Biochemist: The target is a YcfA-like protein from Bacillota, possibly one domain of it.
Target sequence: MLLGKWDKLIRDILSENKNLRFDDLSKALIKMGYKEYQPKSGGSHYTYRKEKCMPITLPKQQPMNKAYIELVSNAVKQYLETEG
Starting nanobody, numbered sequentially along the chain: QVQLQESGGGLVQAGGSLRLSCAASGGTSSILHMGWFRQAPGKEREFVAASHWRVDFTYYADSVRGRFTISRDNAKNTVYLEMNSLKPEDTAVYYCAARVRPKGRVSSTSAYDFWGQGTQVTVSS

The predicted pose of the binder on its target:
Amino acid sequence: MLLGKWDKLIRDILSENKNLRFDDLSKALIKMGYKEYQPKSGGSHYTYRKEKCMPITLPKQQPMNKAYIELVSNAVKQYLETEG
Amino acid sequence: QVQLQESGGGLVQAGGSLRLSCAASGGTSSILHMGWFRQAPGKEREFVAASHWRVDFTYYADSVRGRFTISRDNAKNTVYLEMNSLKPEDTAVYYCAARVRPKGRVSSTSAYDFWGQGTQVTVSS
Repeated sequence: MLLGKWDKLIRDILSENKNLRFDDLSKALIKMGYKEYQPKSGGSHYTYRKEKCMPITLPKQQPMNKAYIELVSNAVKQYLETEG
Repeated sequence: QVQLQESGGGLVQAGGSLRLSCAASGGTSSILHMGWFRQAPGKEREFVAASHWRVDFTYYADSVRGRFTISRDNAKNTVYLEMNSLKPEDTAVYYCAARVRPKGRVSSTSAYDFWGQGTQVTVSS
């Protein structure tokens, strides 16, 4: 793993940086152990699931709506308390 | 091996303030969190506060939230605990601890691999 990339991503997500993209949020969820599920036919929303965690659904959109950034930020906070 | 040295303990009157410091040396690049715990006579060591080492994310026990502030200075490999509005029940030996592996919760003593020797804080009425 390249040093510092994960730390920067966490920092951006916790600050709810408005320039975060779908790929940034997806990458963070996957690294935290969520499994990605593609949208059903015609849909645009990806679902992320992890045991004992509420599922998180993200649309592939730009700019990313702040509400989705907040959902991932909460997941990061929980992860940092226990695993990270 | 991470080595931790606390300083700043002492005697203070209720309502007063005190600032603790903990300097880390050795394999500090492996640190995930730095934390403060305390132990009063006859009691188990209990969580006070912790800071994530790389990002601005902090954790507090309910009993100290709003009164204590943890901060870090990565350039000096040091964490601080600013204690305000001190109460006699805050009297304890305060221990600095370093978490270097992702095990357990940040508020659990078992999550921390390295410990300082402690500094006494005594709050008189």
Everything said here about structures and outcomes is computed, not measured: likely predictions from a structural model, still unverified. The first trial puts three substitutions into CDR2 together: H52->D + R54->H + Y59->F. How does it compare with the starting design, which is the first reference?

Structural biologist: It is disfavored by the calculation, so the starting design remains the reference. The contacts can't tell us why, because the model places neither version on the target with any confidence. The chemistry does change: D52 brings a negative charge, H54 gives up most of arginine's positive charge, and F59 lacks tyrosine's hydroxyl. With all three made at once, none can be singled out for the loss.

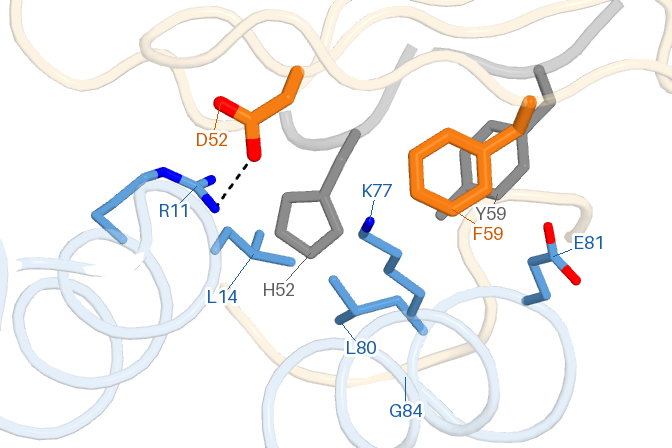
Close-up of H52->D and Y59->F, with the old side chains gray, the new ones orange and the target's residues blue, including L14, K77, L80 and E81. Only one of the repeated predictions is pictured each time, with dashes for its possible hydrogen bonds; the discussion ignores those that don't recur across predictions.

Biochemist: Next is a single substitution in CDR3, R105->Y, which exchanges a long, charged side chain for an aromatic one. What does it do?

Structural biologist: Almost nothing: the calculation scores it about level with the reference, which stays as it was. There is still no reliable placement of the nanobody before or after the change, so we can't say what either side chain does at the interface. The result suggests only that, in this starting context, the position tolerates either residue.

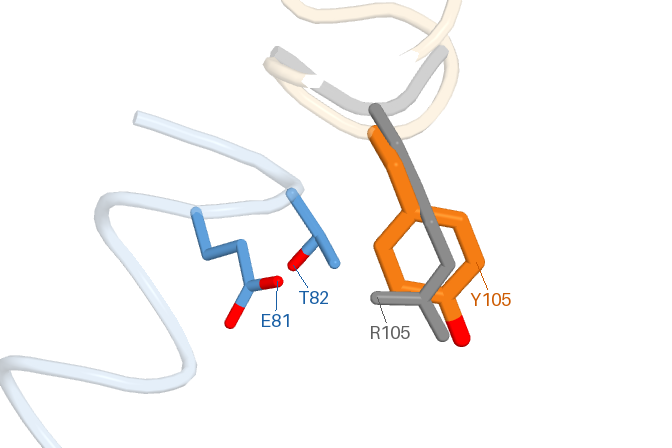
Close-up of R105->Y, with target residues E81 and T82.

Biochemist: Staying in CDR3, the next trial is R99->L, a positive charge replaced by a greasy, uncharged side chain. Is it favorable?

Structural biologist: Yes, this is a predicted gain, and the design with L99 becomes the reference. The reason is not visible in the contacts. R99 had no dependable position to compare with, and L99 itself makes no lasting contact with the target. Whatever helps here seems to be indirect, and I wouldn't claim more than that.

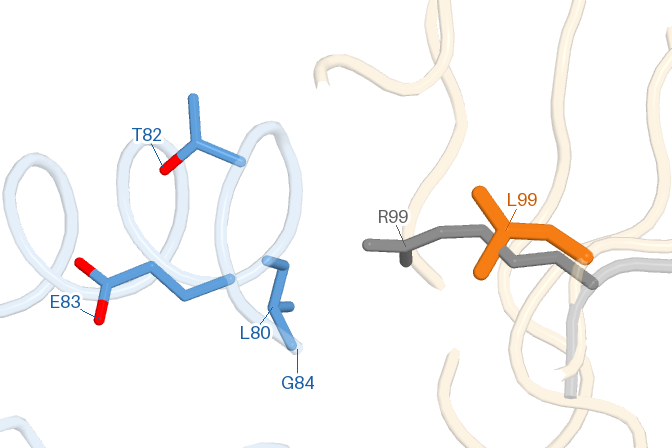
Close-up of R99->L, with target residues L80, T82, E83 and G84.

Biochemist: Now to CDR2, with L99 in place. F57->N puts a small polar side chain where there was a large aromatic one. What happens?

Structural biologist: A large predicted loss, so F57 stays. In the reference, F57 lies against the target's K77, L80 and E81. With N57, the model can no longer dock the nanobody reliably at all. A likely reason is that asparagine is too small and too polar to replace the phenylalanine's broad nonpolar surface.

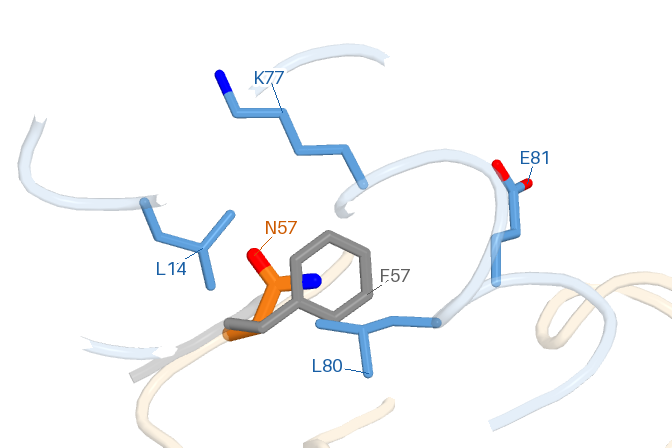
Close-up of F57->N, with target residues L14, K77, L80 and E81.

Biochemist: Two residues along in CDR2 is Y59. The trial is Y59->L, which removes both the ring and the hydroxyl. Better or worse?

Structural biologist: It is computed to be favorable, and L59 joins L99 in the reference. That is not what a count of polar contacts would suggest. Y59 both rests against the target's E81 and hydrogen-bonds to it, while L59 keeps only the resting contact. So the modelled hydrogen bond was not worth enough to decide the matter, and the listed contacts don't show what leucine adds.

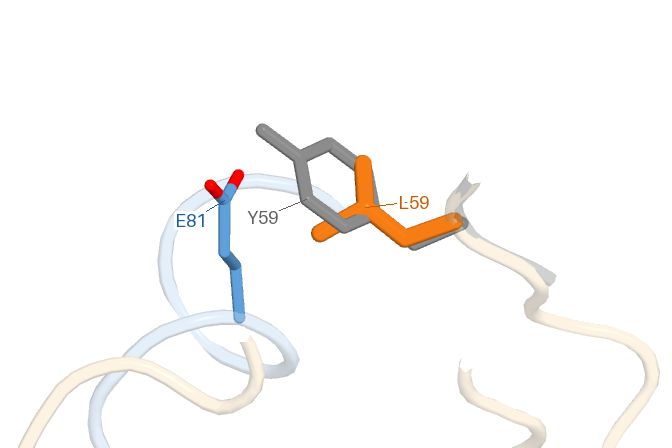
Close-up of Y59->L, with target residue E81.

Biochemist: The next trial returns to CDR3 with L99->R, restoring the arginine of the starting design, now alongside L59. Does it fare differently this time?

Structural biologist: No, the calculation disfavors it, and L99 is kept. Yet R99 does gain something visible: its side chain hydrogen-bonds to the backbone of the target's T82, where L99 has no lasting contact. The new bond evidently fails to pay for the change in this context, and the contacts don't reveal the cost.

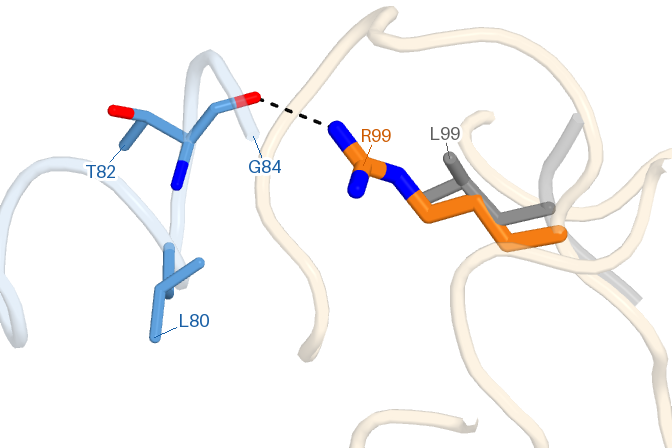
Close-up of L99->R, with target residues L80, T82 and G84.

Biochemist: What about CDR1? H33->W swaps a mid-sized polar ring for the largest aromatic side chain.

Structural biologist: It makes no clear difference to the prediction, so H33 remains in the reference. H33 hydrogen-bonds through its side chain to the backbone of the target's L80. W33 preserves that bond and also lies against L80, as one might expect of a larger, more nonpolar ring. On its own, though, the added contact brings no predicted improvement.

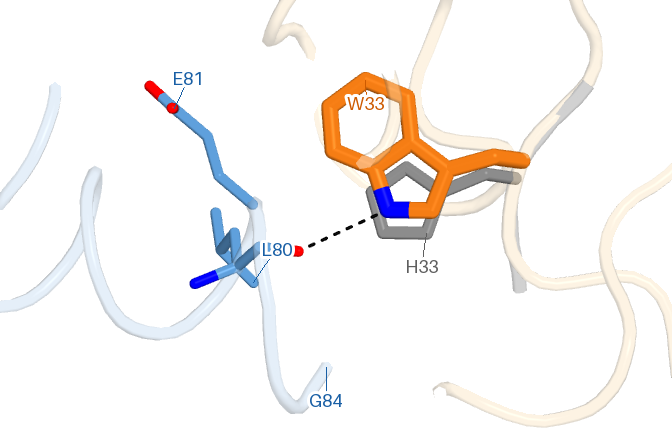
Close-up of H33->W, with target residues L80, E81 and G84.

Biochemist: Back to position 57 in CDR2, this time with F57->L. The side chain stays nonpolar but is no longer aromatic. Is that enough?

Structural biologist: Not according to the model: this is another large predicted loss, and F57 stays. The contacts with the target's K77, L80 and E81 go, along with any trustworthy placement of the nanobody. Set beside the asparagine result, it suggests that being nonpolar is not sufficient here, and that the flat aromatic ring itself matters.

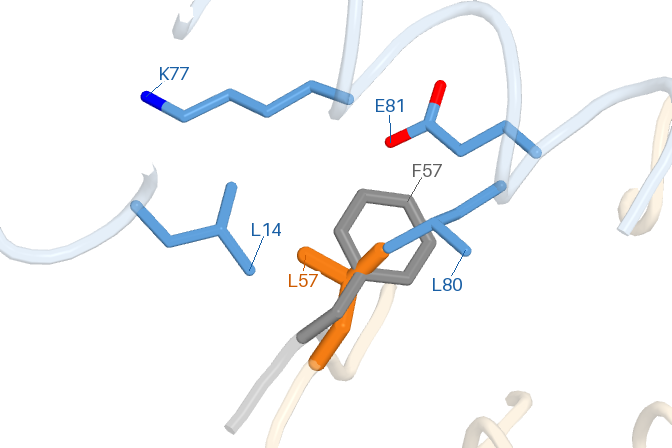
Close-up of F57->L, with target residues L14, K77, L80 and E81.

Biochemist: And F57->G, which removes the side chain altogether?

Structural biologist: It is strongly disfavored by the calculation, so the reference is unchanged. Glycine has no side chain to cover K77, L80 and E81, and once more the model can't settle on how the nanobody sits. This fits the same inference: the site needs a ring at 57.

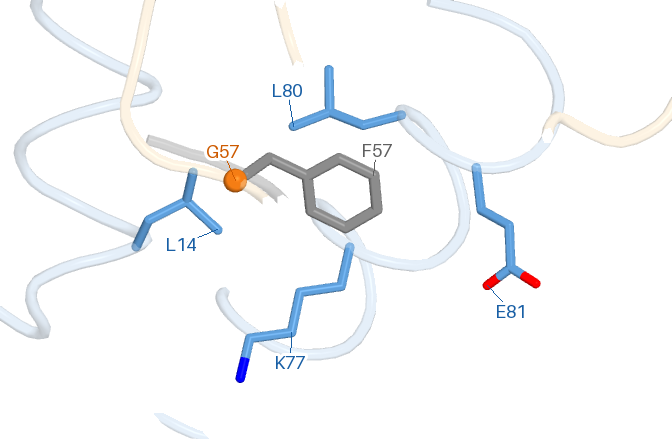
Close-up of F57->G, laid onto the earlier design's pose, with target residues L14, K77, L80 and E81.

Biochemist: The next trial touches all three loops: L32->S in CDR1 + D56->V in CDR2 + P102->H in CDR3. What is the combined effect?

Structural biologist: It is computed to be unfavorable, and none of the three is carried forward. L32 has only a marginal contact with the target's G84, and S32 loses it. D56 grazes L14, and V56 does the same. P102 sits firmly against E83, whereas H102 makes just light contact with T82 and E83. The weakened contact at 102 is the most visible change, but the trial can't separate it from the other two.

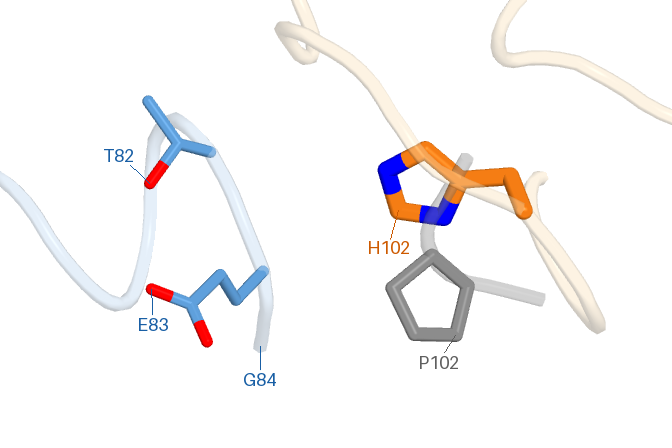
Close-up of P102->H, with target residues T82, E83 and G84.

Biochemist: V100->T, in CDR3, keeps the size of the side chain nearly constant but makes it more polar. Does the prediction move?

Structural biologist: Hardly: the two designs come out about even, and V100 stays. Neither residue has a lasting contact with the target. That probably explains the indifference, since a modest change in polarity has little to act on there.

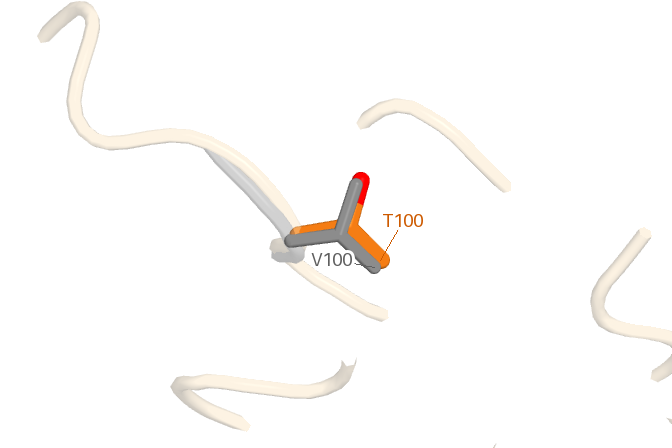
Close-up of V100->T, with no target residue near enough to be drawn.

Biochemist: Now a triple substitution within CDR2: R54->K + V55->Q + F57->R. How does the calculation judge it?

Structural biologist: As a large predicted loss, leaving the reference untouched. In that reference, R54 rests against the target's M1 and D7, V55 against D7 and I10, and F57 against K77, L80 and E81. In the triple variant, the dependable docking disappears and all of these contacts go with it. Losing the ring at 57 could be enough by itself, given the earlier single substitutions, but this trial doesn't isolate it. It therefore says little about K54 or Q55 individually.

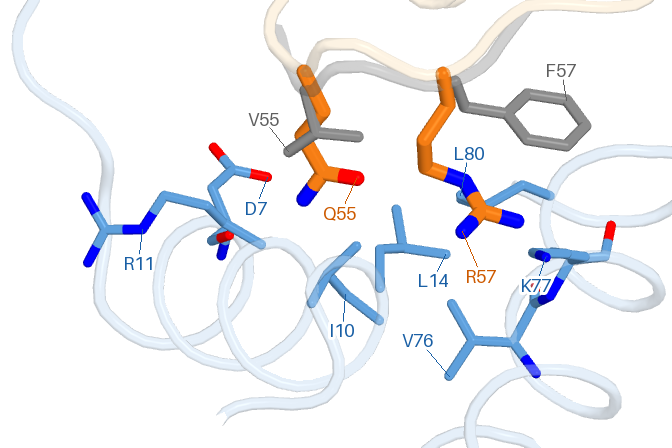
Close-up of V55->Q and F57->R, laid onto the earlier design's pose, with target residues including D7, I10, K77 and L80.

Biochemist: Then R54->Y takes position 54 alone, giving an aromatic ring in place of the positive charge. What is the result?

Structural biologist: A predicted loss, so R54 is retained. Its contacts with the target's M1 and D7 vanish. Y54 has instead a hydrogen bond from its backbone to R11, which owes nothing to the tyrosine side chain. The likely reason is charge: arginine is positive and D7 is negative, so an uncharged tyrosine gives up a natural attraction.

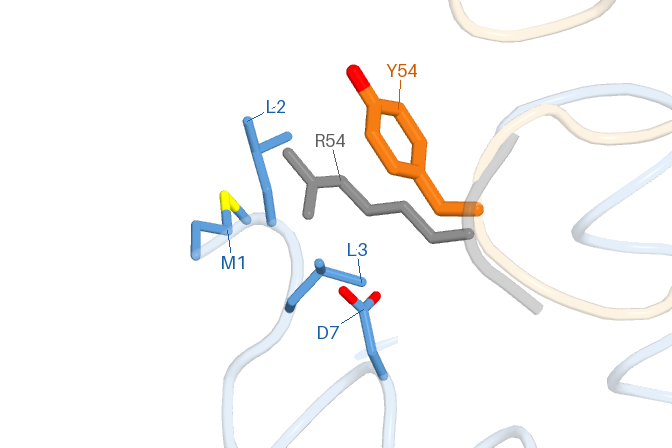
Close-up of R54->Y, with target residues M1, L2, L3 and D7.

Biochemist: The next trial spans CDR1 and CDR3: L32->I + H33->W + L99->R. Two of these have already been tried singly. What do they do together?

Structural biologist: Together they are favored by the calculation, and all three enter the reference. I32 settles against the target's G84, which L32 only grazed. W33 hydrogen-bonds through its side chain to the backbones of L80 and G84 and also covers L80. R99 does likewise to the backbones of T82 and G84, and the unchanged H52 now rests on L80.

Biochemist: But W33 alone was neutral, and R99 alone was a loss.

Structural biologist: Right, so the gain appears to belong to the combination. I32 was never tested alone, so its share is unknown. One cautious reading is that these side chains support one another around the target's C-terminal end.

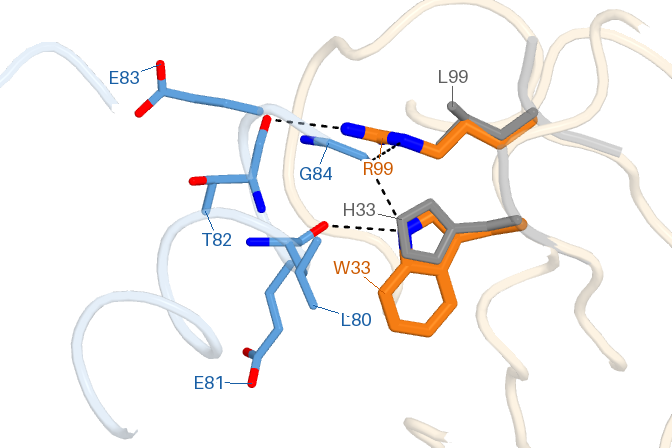
Close-up of H33->W and L99->R, with target residues L80, E81, T82, E83 and G84.

Biochemist: With those three in place, the next trial is F57->Y, which keeps the ring and adds a hydroxyl. How does it fare?

Structural biologist: It comes out as a predicted gain, and Y57 enters the reference. The tyrosine keeps all of the phenylalanine's contacts with K77, L80 and E81, and adds a hydrogen bond to E81. The plausible explanation is simple: the ring is preserved, and its new polar group finds a polar, charged partner.

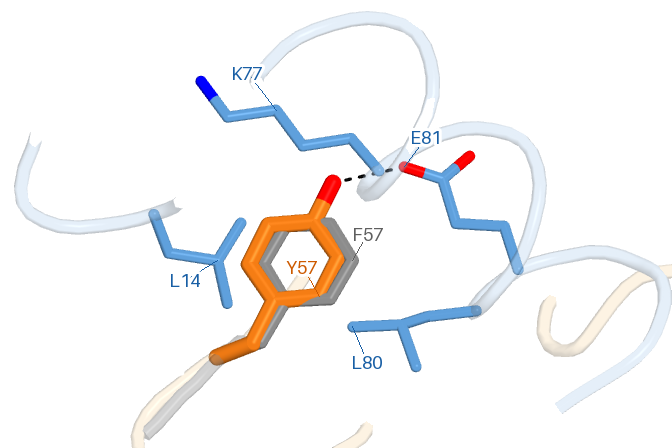
Close-up of F57->Y, with target residues L14, K77, L80 and E81.

Biochemist: Then L59->Y in CDR2 + R105->Y + Y112->F in CDR3. The first brings back a starting residue, and the second was seen earlier by itself. What now?

Structural biologist: The calculation disfavors the set, so L59, R105 and Y112 stay. Y59 rests on the target's E81 just as L59 does. R105 lies against T82, while Y105 touches both E81 and T82 and hydrogen-bonds to E81. Residue 112 has no lasting contact in either form. The visible contacts thus improve while the prediction worsens, and I can't assign the loss to any one substitution.

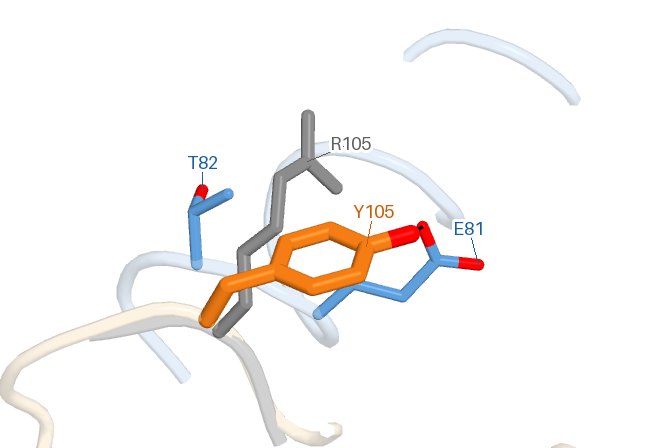
Close-up of R105->Y, with target residues E81 and T82.

Biochemist: Which design comes out best overall?

Structural biologist: The one that gained Y57. It differs from the start by L32->I, H33->W, F57->Y and Y59->L, with R99 back to its original identity. The calculation puts it far ahead of the starting design, and the model now places it on the target with confidence.
Final design: QVQLQESGGGLVQAGGSLRLSCAASGGTSSIIWMGWFRQAPGKEREFVAASHWRVDYTLYADSVRGRFTISRDNAKNTVYLEMNSLKPEDTAVYYCAARVRPKGRVSSTSAYDFWGQGTQVTVSS

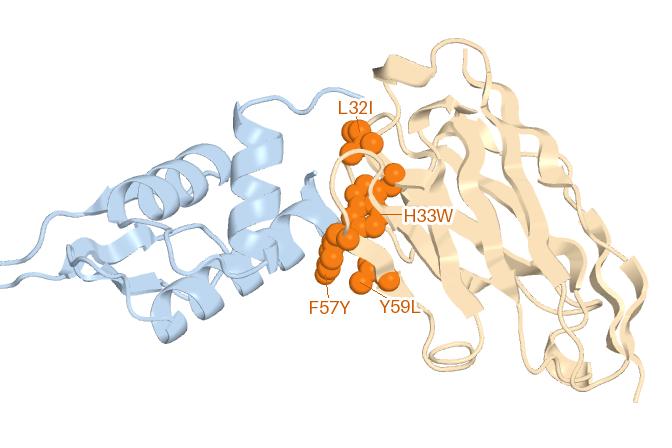
The whole final complex, with the target pale blue, the nanobody pale orange and the side chains that differ from the start shown as orange spheres.

Biochemist: So what does this target want from a binder?

Structural biologist: The predictions favor an aromatic residue at 57 above all. Tyrosine does better than phenylalanine, covering K77, L80 and E81 while hydrogen-bonding to E81. Asparagine, leucine and glycine there each cost the design heavily, so avoid small, polar or merely greasy replacements.

At 54, the predictions favor arginine, which in the final model forms a salt bridge with the target's D7. Tyrosine loses there; histidine and lysine were tried only within losing groups. Beside it, V55 rests on D7 and I10, and its nonpolar side chain looks suitable, though it was never tested alone.

At 59, leucine is favored over tyrosine in the one trial that isolates the change, even without a hydrogen bond.

Around the target's C-terminal end, the useful set is I32, W33 and R99, with side chains that cover L80 and G84 or hydrogen-bond to exposed backbone. Treat them as a group, because R99 alone was unfavorable and W33 alone neutral.

P102, against E83 and G84, and R105, against T82, are reasonable to keep, but the evidence is weaker: P102 was changed only in a group, and R105->Y alone was neutral in the starting design. Position 100 has no lasting contact and tolerated its one change.

Finally, avoid judging a substitution by its new hydrogen bonds alone. Several variants here gained one and were still predicted to be worse.